A phenylalanine on the last strand of the target, a DsrH like protein from an unclassified Methanothrix, is the most distinctive residue of this site, offering both an aromatic ring for packing and a backbone for hydrogen bonding. The binder is a nanobody of 113 residues. All structures and outcomes here reflect a computed view of the interface, and none is a laboratory measurement.

Target sequence: MDVFLLTKPPKSERSELCLKLLVRSERSRLYLAGDGVYHLLSQAGEIPPSCDVLACKEDVAARGVVPSGRAEVLDEFYDNLVEEVMESTGRFFSF

Starting binder: DVQLVESGGGLVQPGGSLRLSCAASESDLDVDLLAWYRQGPGEQRELVAVIFLPDVKRYADSVKGRFTISRDNAKNMVYLLMSNLRPEDTAVYYCNRDSGGPWGQGTQVTVSS

Numbering is sequential along each chain and follows no antibody scheme. In the starting design, the binder's CDR3 lies along the target strand around that phenylalanine, Phe92. CDR2 and framework Leu47 cover a helical face bearing the target's Tyr78, Asp79, Val82, Val85 and Met86. Each variant makes one edit to the incumbent, the best binder so far.

## Variant 1: Pro54Phe

Pro54, in CDR2, has no steady contact with the target. Predicted binding after Pro54Phe is on par with that of the incumbent. The new ring rests against the target's Tyr78, but this contact probably lies too near the rim to add much. Proline stays.

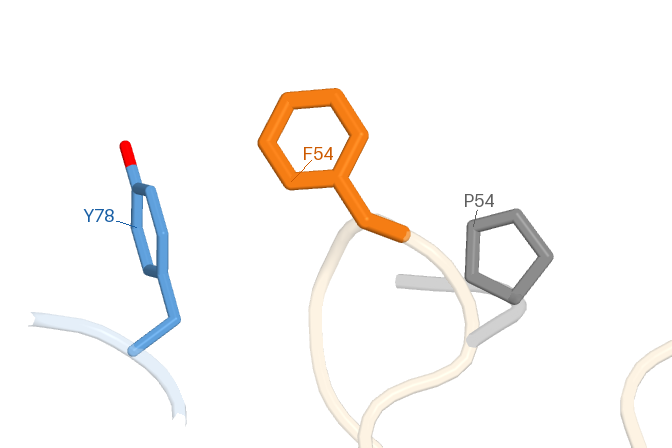
Pro54Phe beside the target's Tyr78, with the old binder laid onto the new pose, the old side chain in gray, the new one in orange and target residues in blue. Each close-up shows one of several predicted models, with close polar atoms joined by dashes; only those that persist from model to model count as bonds in the text.

## Variant 2: Arg58Tyr

Arg58, in CDR2, forms a salt bridge with the target's Asp79 and lies against its Val82 and Met86. Arg58Tyr pushes predicted binding sharply downward. The variant cannot be placed on the target with confidence, so its contacts are unknown. A rigid ring may fit poorly where a flexible chain can bend aside, and the edit is dropped.

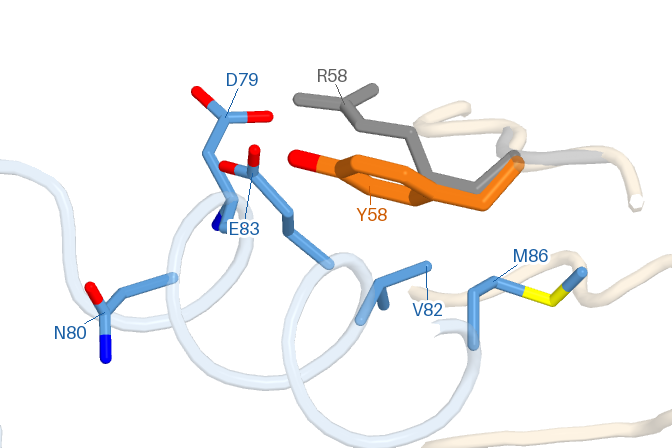
Arg58Tyr laid onto the earlier design's pose, near the target's Asp79, Val82, Glu83 and Met86.

## Variant 3: Ser99Asp

Ser99, in CDR3, hydrogen bonds to the backbone of the target's Phe92, partly through its own main chain. With Ser99Asp, predicted affinity is greatly diminished relative to the incumbent. No reliable pose emerges. A carboxylate cannot donate a hydrogen bond as a hydroxyl does and is costly to bury, which may disrupt the pairing with the strand. Serine is kept.

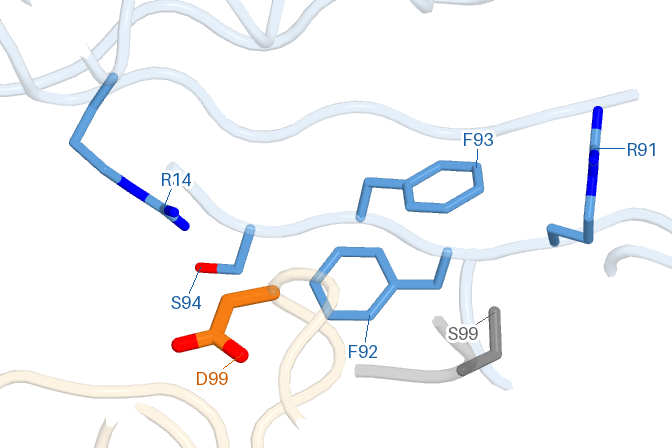
Ser99Asp laid onto the earlier design's pose, near the target's Arg14 and Arg91 through Ser94.

## Variant 4: Val50Tyr

Val50, in CDR2, sits against the target's Val82 and Met86. The Val50Tyr variant is predicted to engage the target far less strongly than the incumbent does. Its placement is too uncertain to assign contacts. The likely cause is a bulky, inflexible ring with a polar tip in a snug hydrophobic space. The edit is discarded.

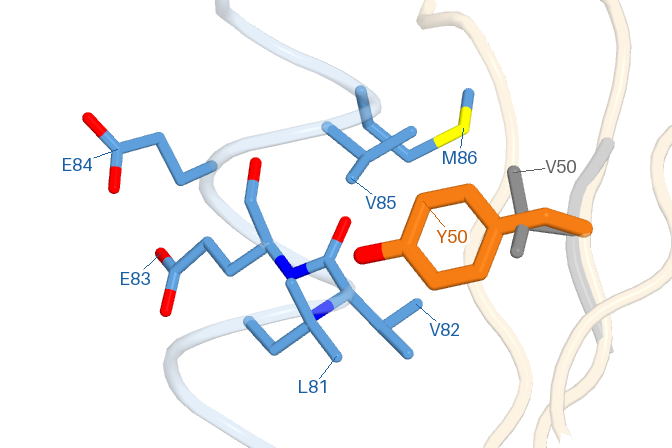
Val50Tyr laid onto the earlier design's pose, beside the target's Leu81 through Met86.

## Variant 5: Val50Met

Methionine now replaces the same valine over the target's Val82 and Met86. Modelled binding after Val50Met is comparable to the incumbent's. Met50 keeps those partners and reaches the target's Val85 and Phe92, while the binder's Phe52 loses touch with Val82. A flexible nonpolar chain seems to fit, with the gain perhaps offset by that loss. Valine stays.

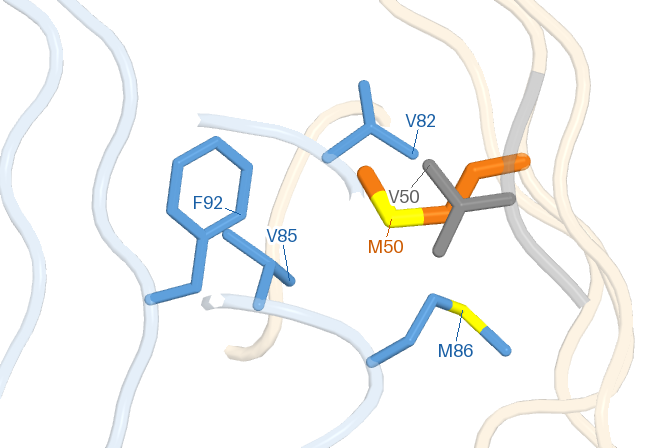
Val50Met among the target's Val82, Val85, Met86 and Phe92.

## Variant 6: Gly100Ser

Gly100, in CDR3, only grazes the target's Phe92 and Phe93. Gly100Ser leaves predicted binding essentially where it was. The serine meets Phe93, but the position is probably too exposed for this to matter. The incumbent is unchanged.

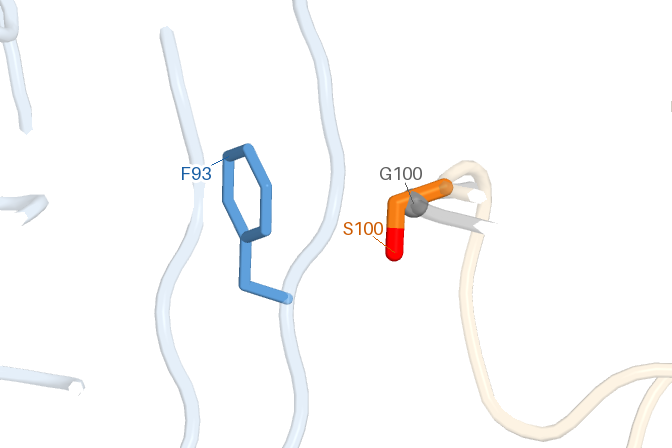
Gly100Ser next to the target's Phe93.

## Variant 7: Phe52Thr

Phe52, in CDR2, contacts the target's Leu5, Tyr78 and Val82. With Phe52Thr, predicted affinity is greatly improved over the incumbent. Of those partners, Thr52 keeps only Tyr78. Elsewhere, the binder's Asp32 now packs against the target's Thr7, and its Ser99 against Phe92. The ring may have acted as a spacer, so that a smaller residue lets CDR1 and CDR3 settle closer. This variant becomes the incumbent.

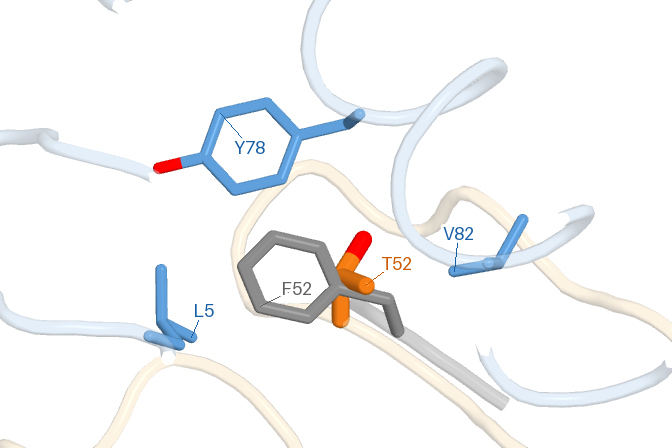
Phe52Thr with the target's Leu5, Tyr78 and Val82.

## Variant 8: Asp98Gln

In the new incumbent, Asp98 of CDR3 lies against the target's Phe93. The Asp98Gln variant is expected to engage the target about as strongly as the incumbent does. Glutamine makes the same contact, which suggests that the negative charge is dispensable. The edit is not carried forward.

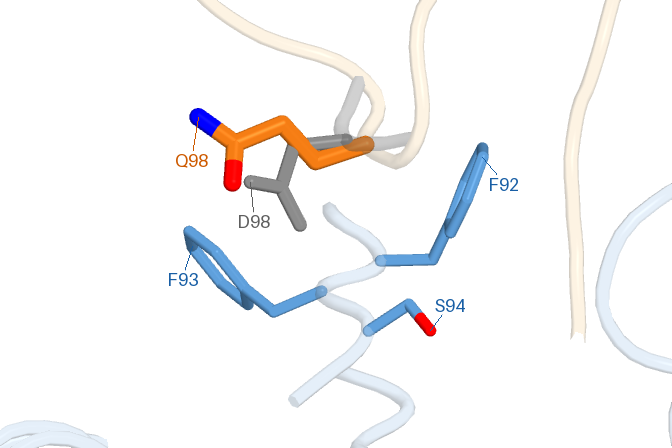
Asp98Gln beside the target's Phe92, Phe93 and Ser94.

## Variant 9: Asp98Ser

The same aspartate on the target's Phe93 is shortened to serine. Computed binding after Asp98Ser is level with the incumbent's. Ser98 still touches Phe93, and the binder's Arg97 gains a main-chain hydrogen bond with the target's Ser94, without evident benefit. The position appears to accept polar side chains of varied length. Aspartate remains.

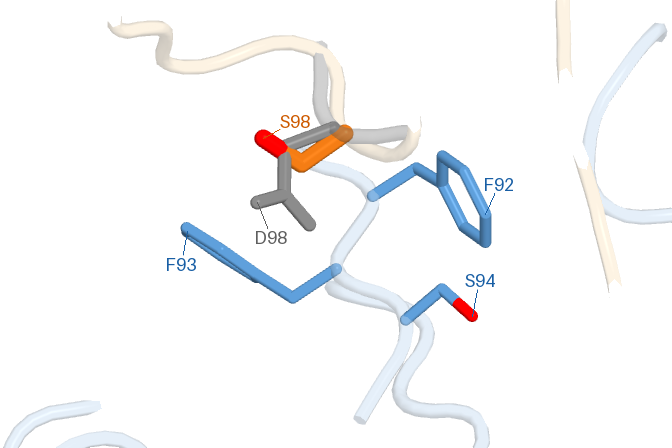
Asp98Ser beside the target's Phe92, Phe93 and Ser94.

## Variant 10: Arg58Tyr with Thr52 in place

Arg58 still bridges to the target's Asp79 and covers its Val82 and Met86 when tyrosine is tried in this new background. Arg58Tyr drives predicted binding steeply downward. This time there is a pose, in which Tyr58 meets the target's Val82, Glu83 and Met86 and the salt bridge is gone. The ring plausibly crowds the helix despite these contacts, and the edit is again dropped.

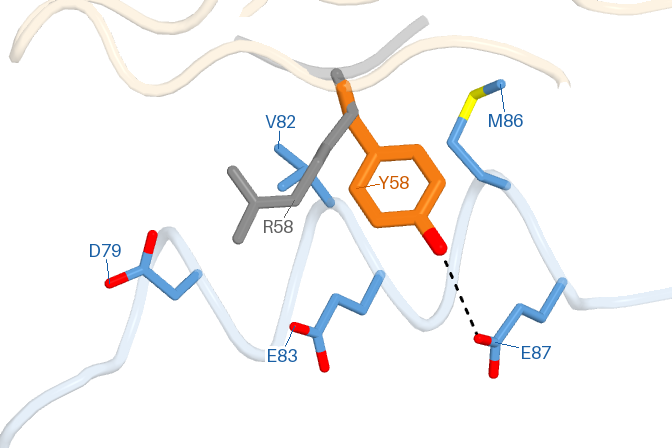
Arg58Tyr with the target's Asp79, Val82, Glu83, Met86 and Glu87.

## Variant 11: Gly100Leu

Gly100 makes only glancing contact with the target's Phe92 in the incumbent. With Gly100Leu, predicted affinity is roughly retained. Leucine leans on the target's Phe93, while the binder's Val56 loses contact with Val82. As with serine, reaching Phe93 from here seems to be worth little. Glycine stays.

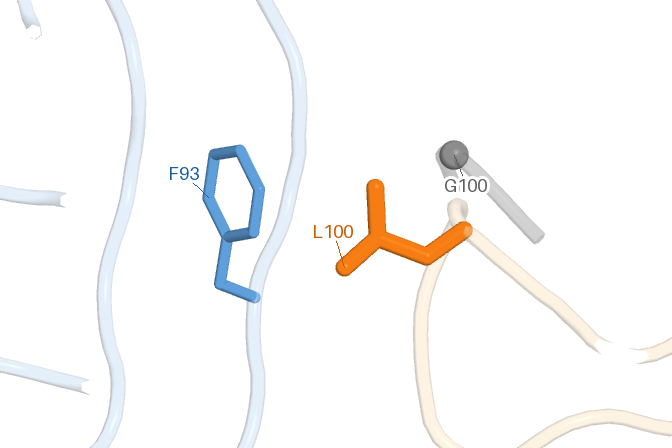
Gly100Leu next to the target's Phe93.

## Variant 12: Arg58Gly

This edit removes the side chain of Arg58, which pairs with the target's Asp79 and rests on its Val82 and Met86. The Arg58Gly variant is predicted to engage the target more strongly than the incumbent does. Glycine scarcely reaches Val82 and Met86, and the binder's Asp98 gains packing against the target's Ser94. Relief of crowding may outweigh the salt bridge, since such pairs often contribute little when exposed to water. This variant becomes the incumbent, carrying Phe52Thr/Arg58Gly.

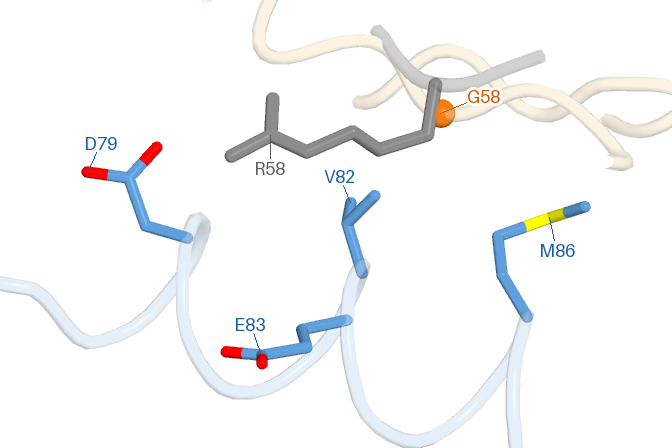
Arg58Gly with the target's Asp79, Val82, Glu83 and Met86.

## Variant 13: Val31Asp

Val31, in CDR1, makes no consistent contact with the target. Predicted binding after Val31Asp is worse than the incumbent's. Asp31 also finds no partner, and the incumbent's salt bridge from binder Asp30 to target Lys8 disappears. A further negative charge between Asp30 and Asp32 may reshape the loop. Valine is kept.

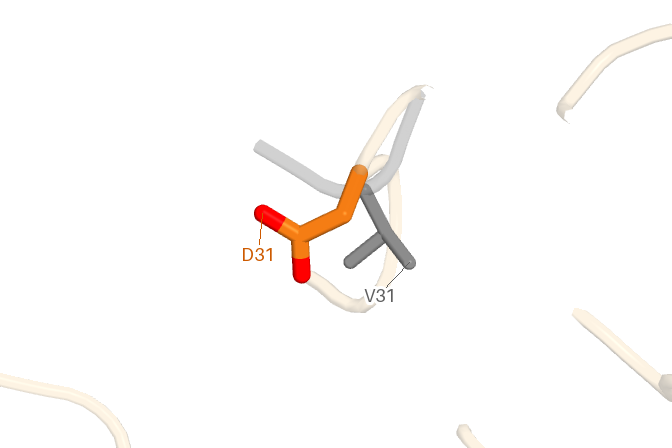
Val31Asp, with no target residue close enough to be drawn.

## Variant 14: Thr52His

Thr52 rests against the target's Tyr78. Thr52His sends predicted binding far downward. Histidine keeps that contact, and the binder's Ser99 gains one with the target's Arg91. However, the binder's Asp30, Asp32 and Pro54 lose the target's Lys8, Thr7 and Tyr78, respectively. As with phenylalanine, a ring here seems to hold CDR1 away from the target. Threonine stays.

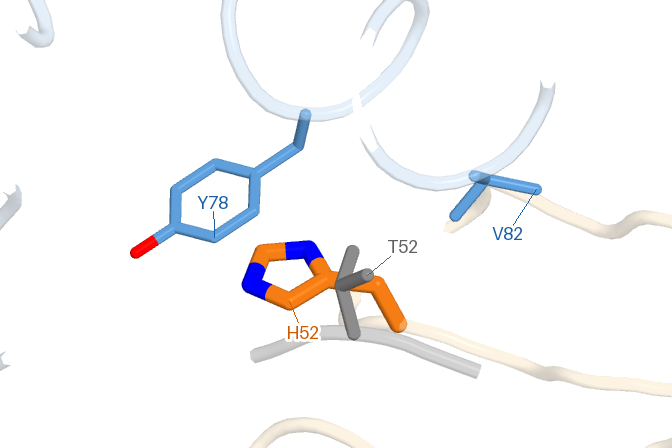
Thr52His with the target's Tyr78 and Val82.

## Variant 15: Gly58His

Gly58 only brushes the target's Val82 and Met86. With Gly58His, predicted affinity is diminished relative to the incumbent. Histidine lies against the target's Val82, Glu83 and Met86, just as tyrosine does. The added contact again brings no benefit, consistent with bulk at this position hindering the fit against the helix. Glycine is retained.

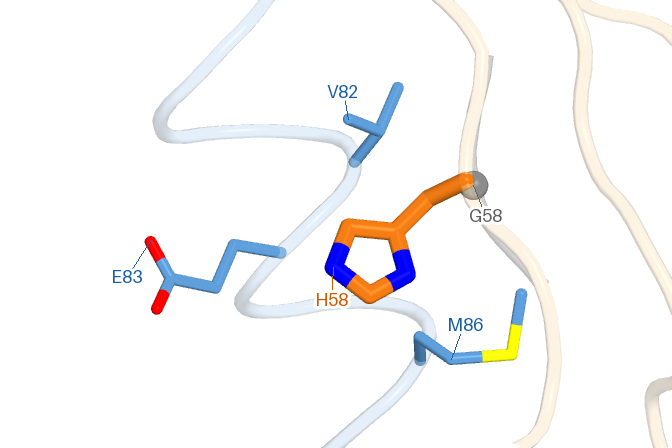
Gly58His with the target's Val82, Glu83 and Met86.

## Variant 16: Leu29Ile

Leu29, in CDR1, has no lasting contact with the target. The Leu29Ile variant is modelled as engaging the target about as strongly as the incumbent does. Isoleucine likewise stays clear of the target, so this conservative exchange probably leaves the interface undisturbed. The edit is not adopted.

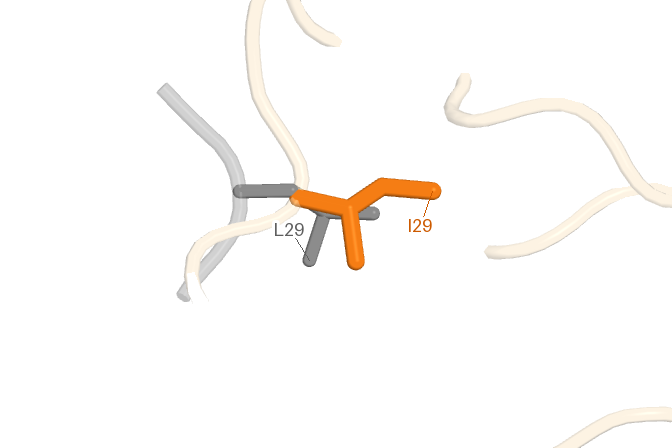
Leu29Ile, with no target residue near enough to be drawn.

## The final design and what the target favors

The best design overall is Phe52Thr/Arg58Gly. Its predicted binding is far better than that of the starting binder, although confidence in the modelled interface is only moderate.

Final binder: DVQLVESGGGLVQPGGSLRLSCAASESDLDVDLLAWYRQGPGEQRELVAVITLPDVKGYADSVKGRFTISRDNAKNMVYLLMSNLRPEDTAVYYCNRDSGGPWGQGTQVTVSS

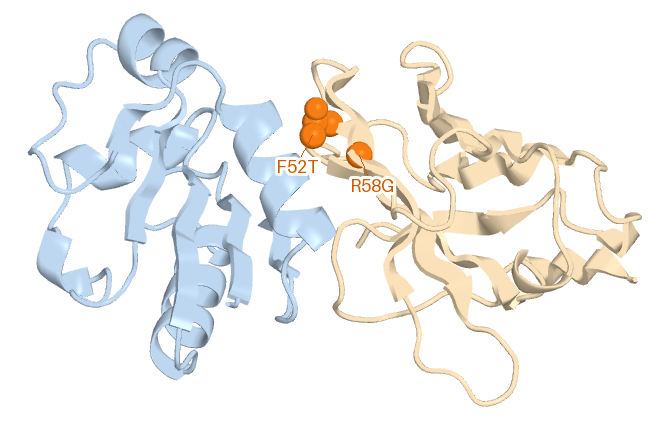
The whole final complex, with the target in pale blue, the binder in pale orange and the side chains that differ from the start as orange spheres.

The predictions favor a nonpolar core, with the binder's Leu33, Leu47, Val50 and Val56 covering the target's Tyr78, Leu81, Val82, Val85, Met86 and Phe92. Of these binder positions, only 50 is probed, and it accepts valine or methionine but not tyrosine. Along the target strand, they favor serine over aspartate at binder position 99, which hydrogen bonds to the Phe92 backbone. Binder positions 98 and 100 tolerate the replacements tried, without gain.

At the edge of the site, the binder's Asp30 and Asp32 meet the target's Lys8 and Thr7, and the predictions disfavor another aspartate between them. Above all, they favor small residues facing the target helix, namely threonine at binder position 52 and glycine at 58. Rings at either position are disfavored even when they touch more of the target, and the salt bridge to the target's Asp79 appears expendable.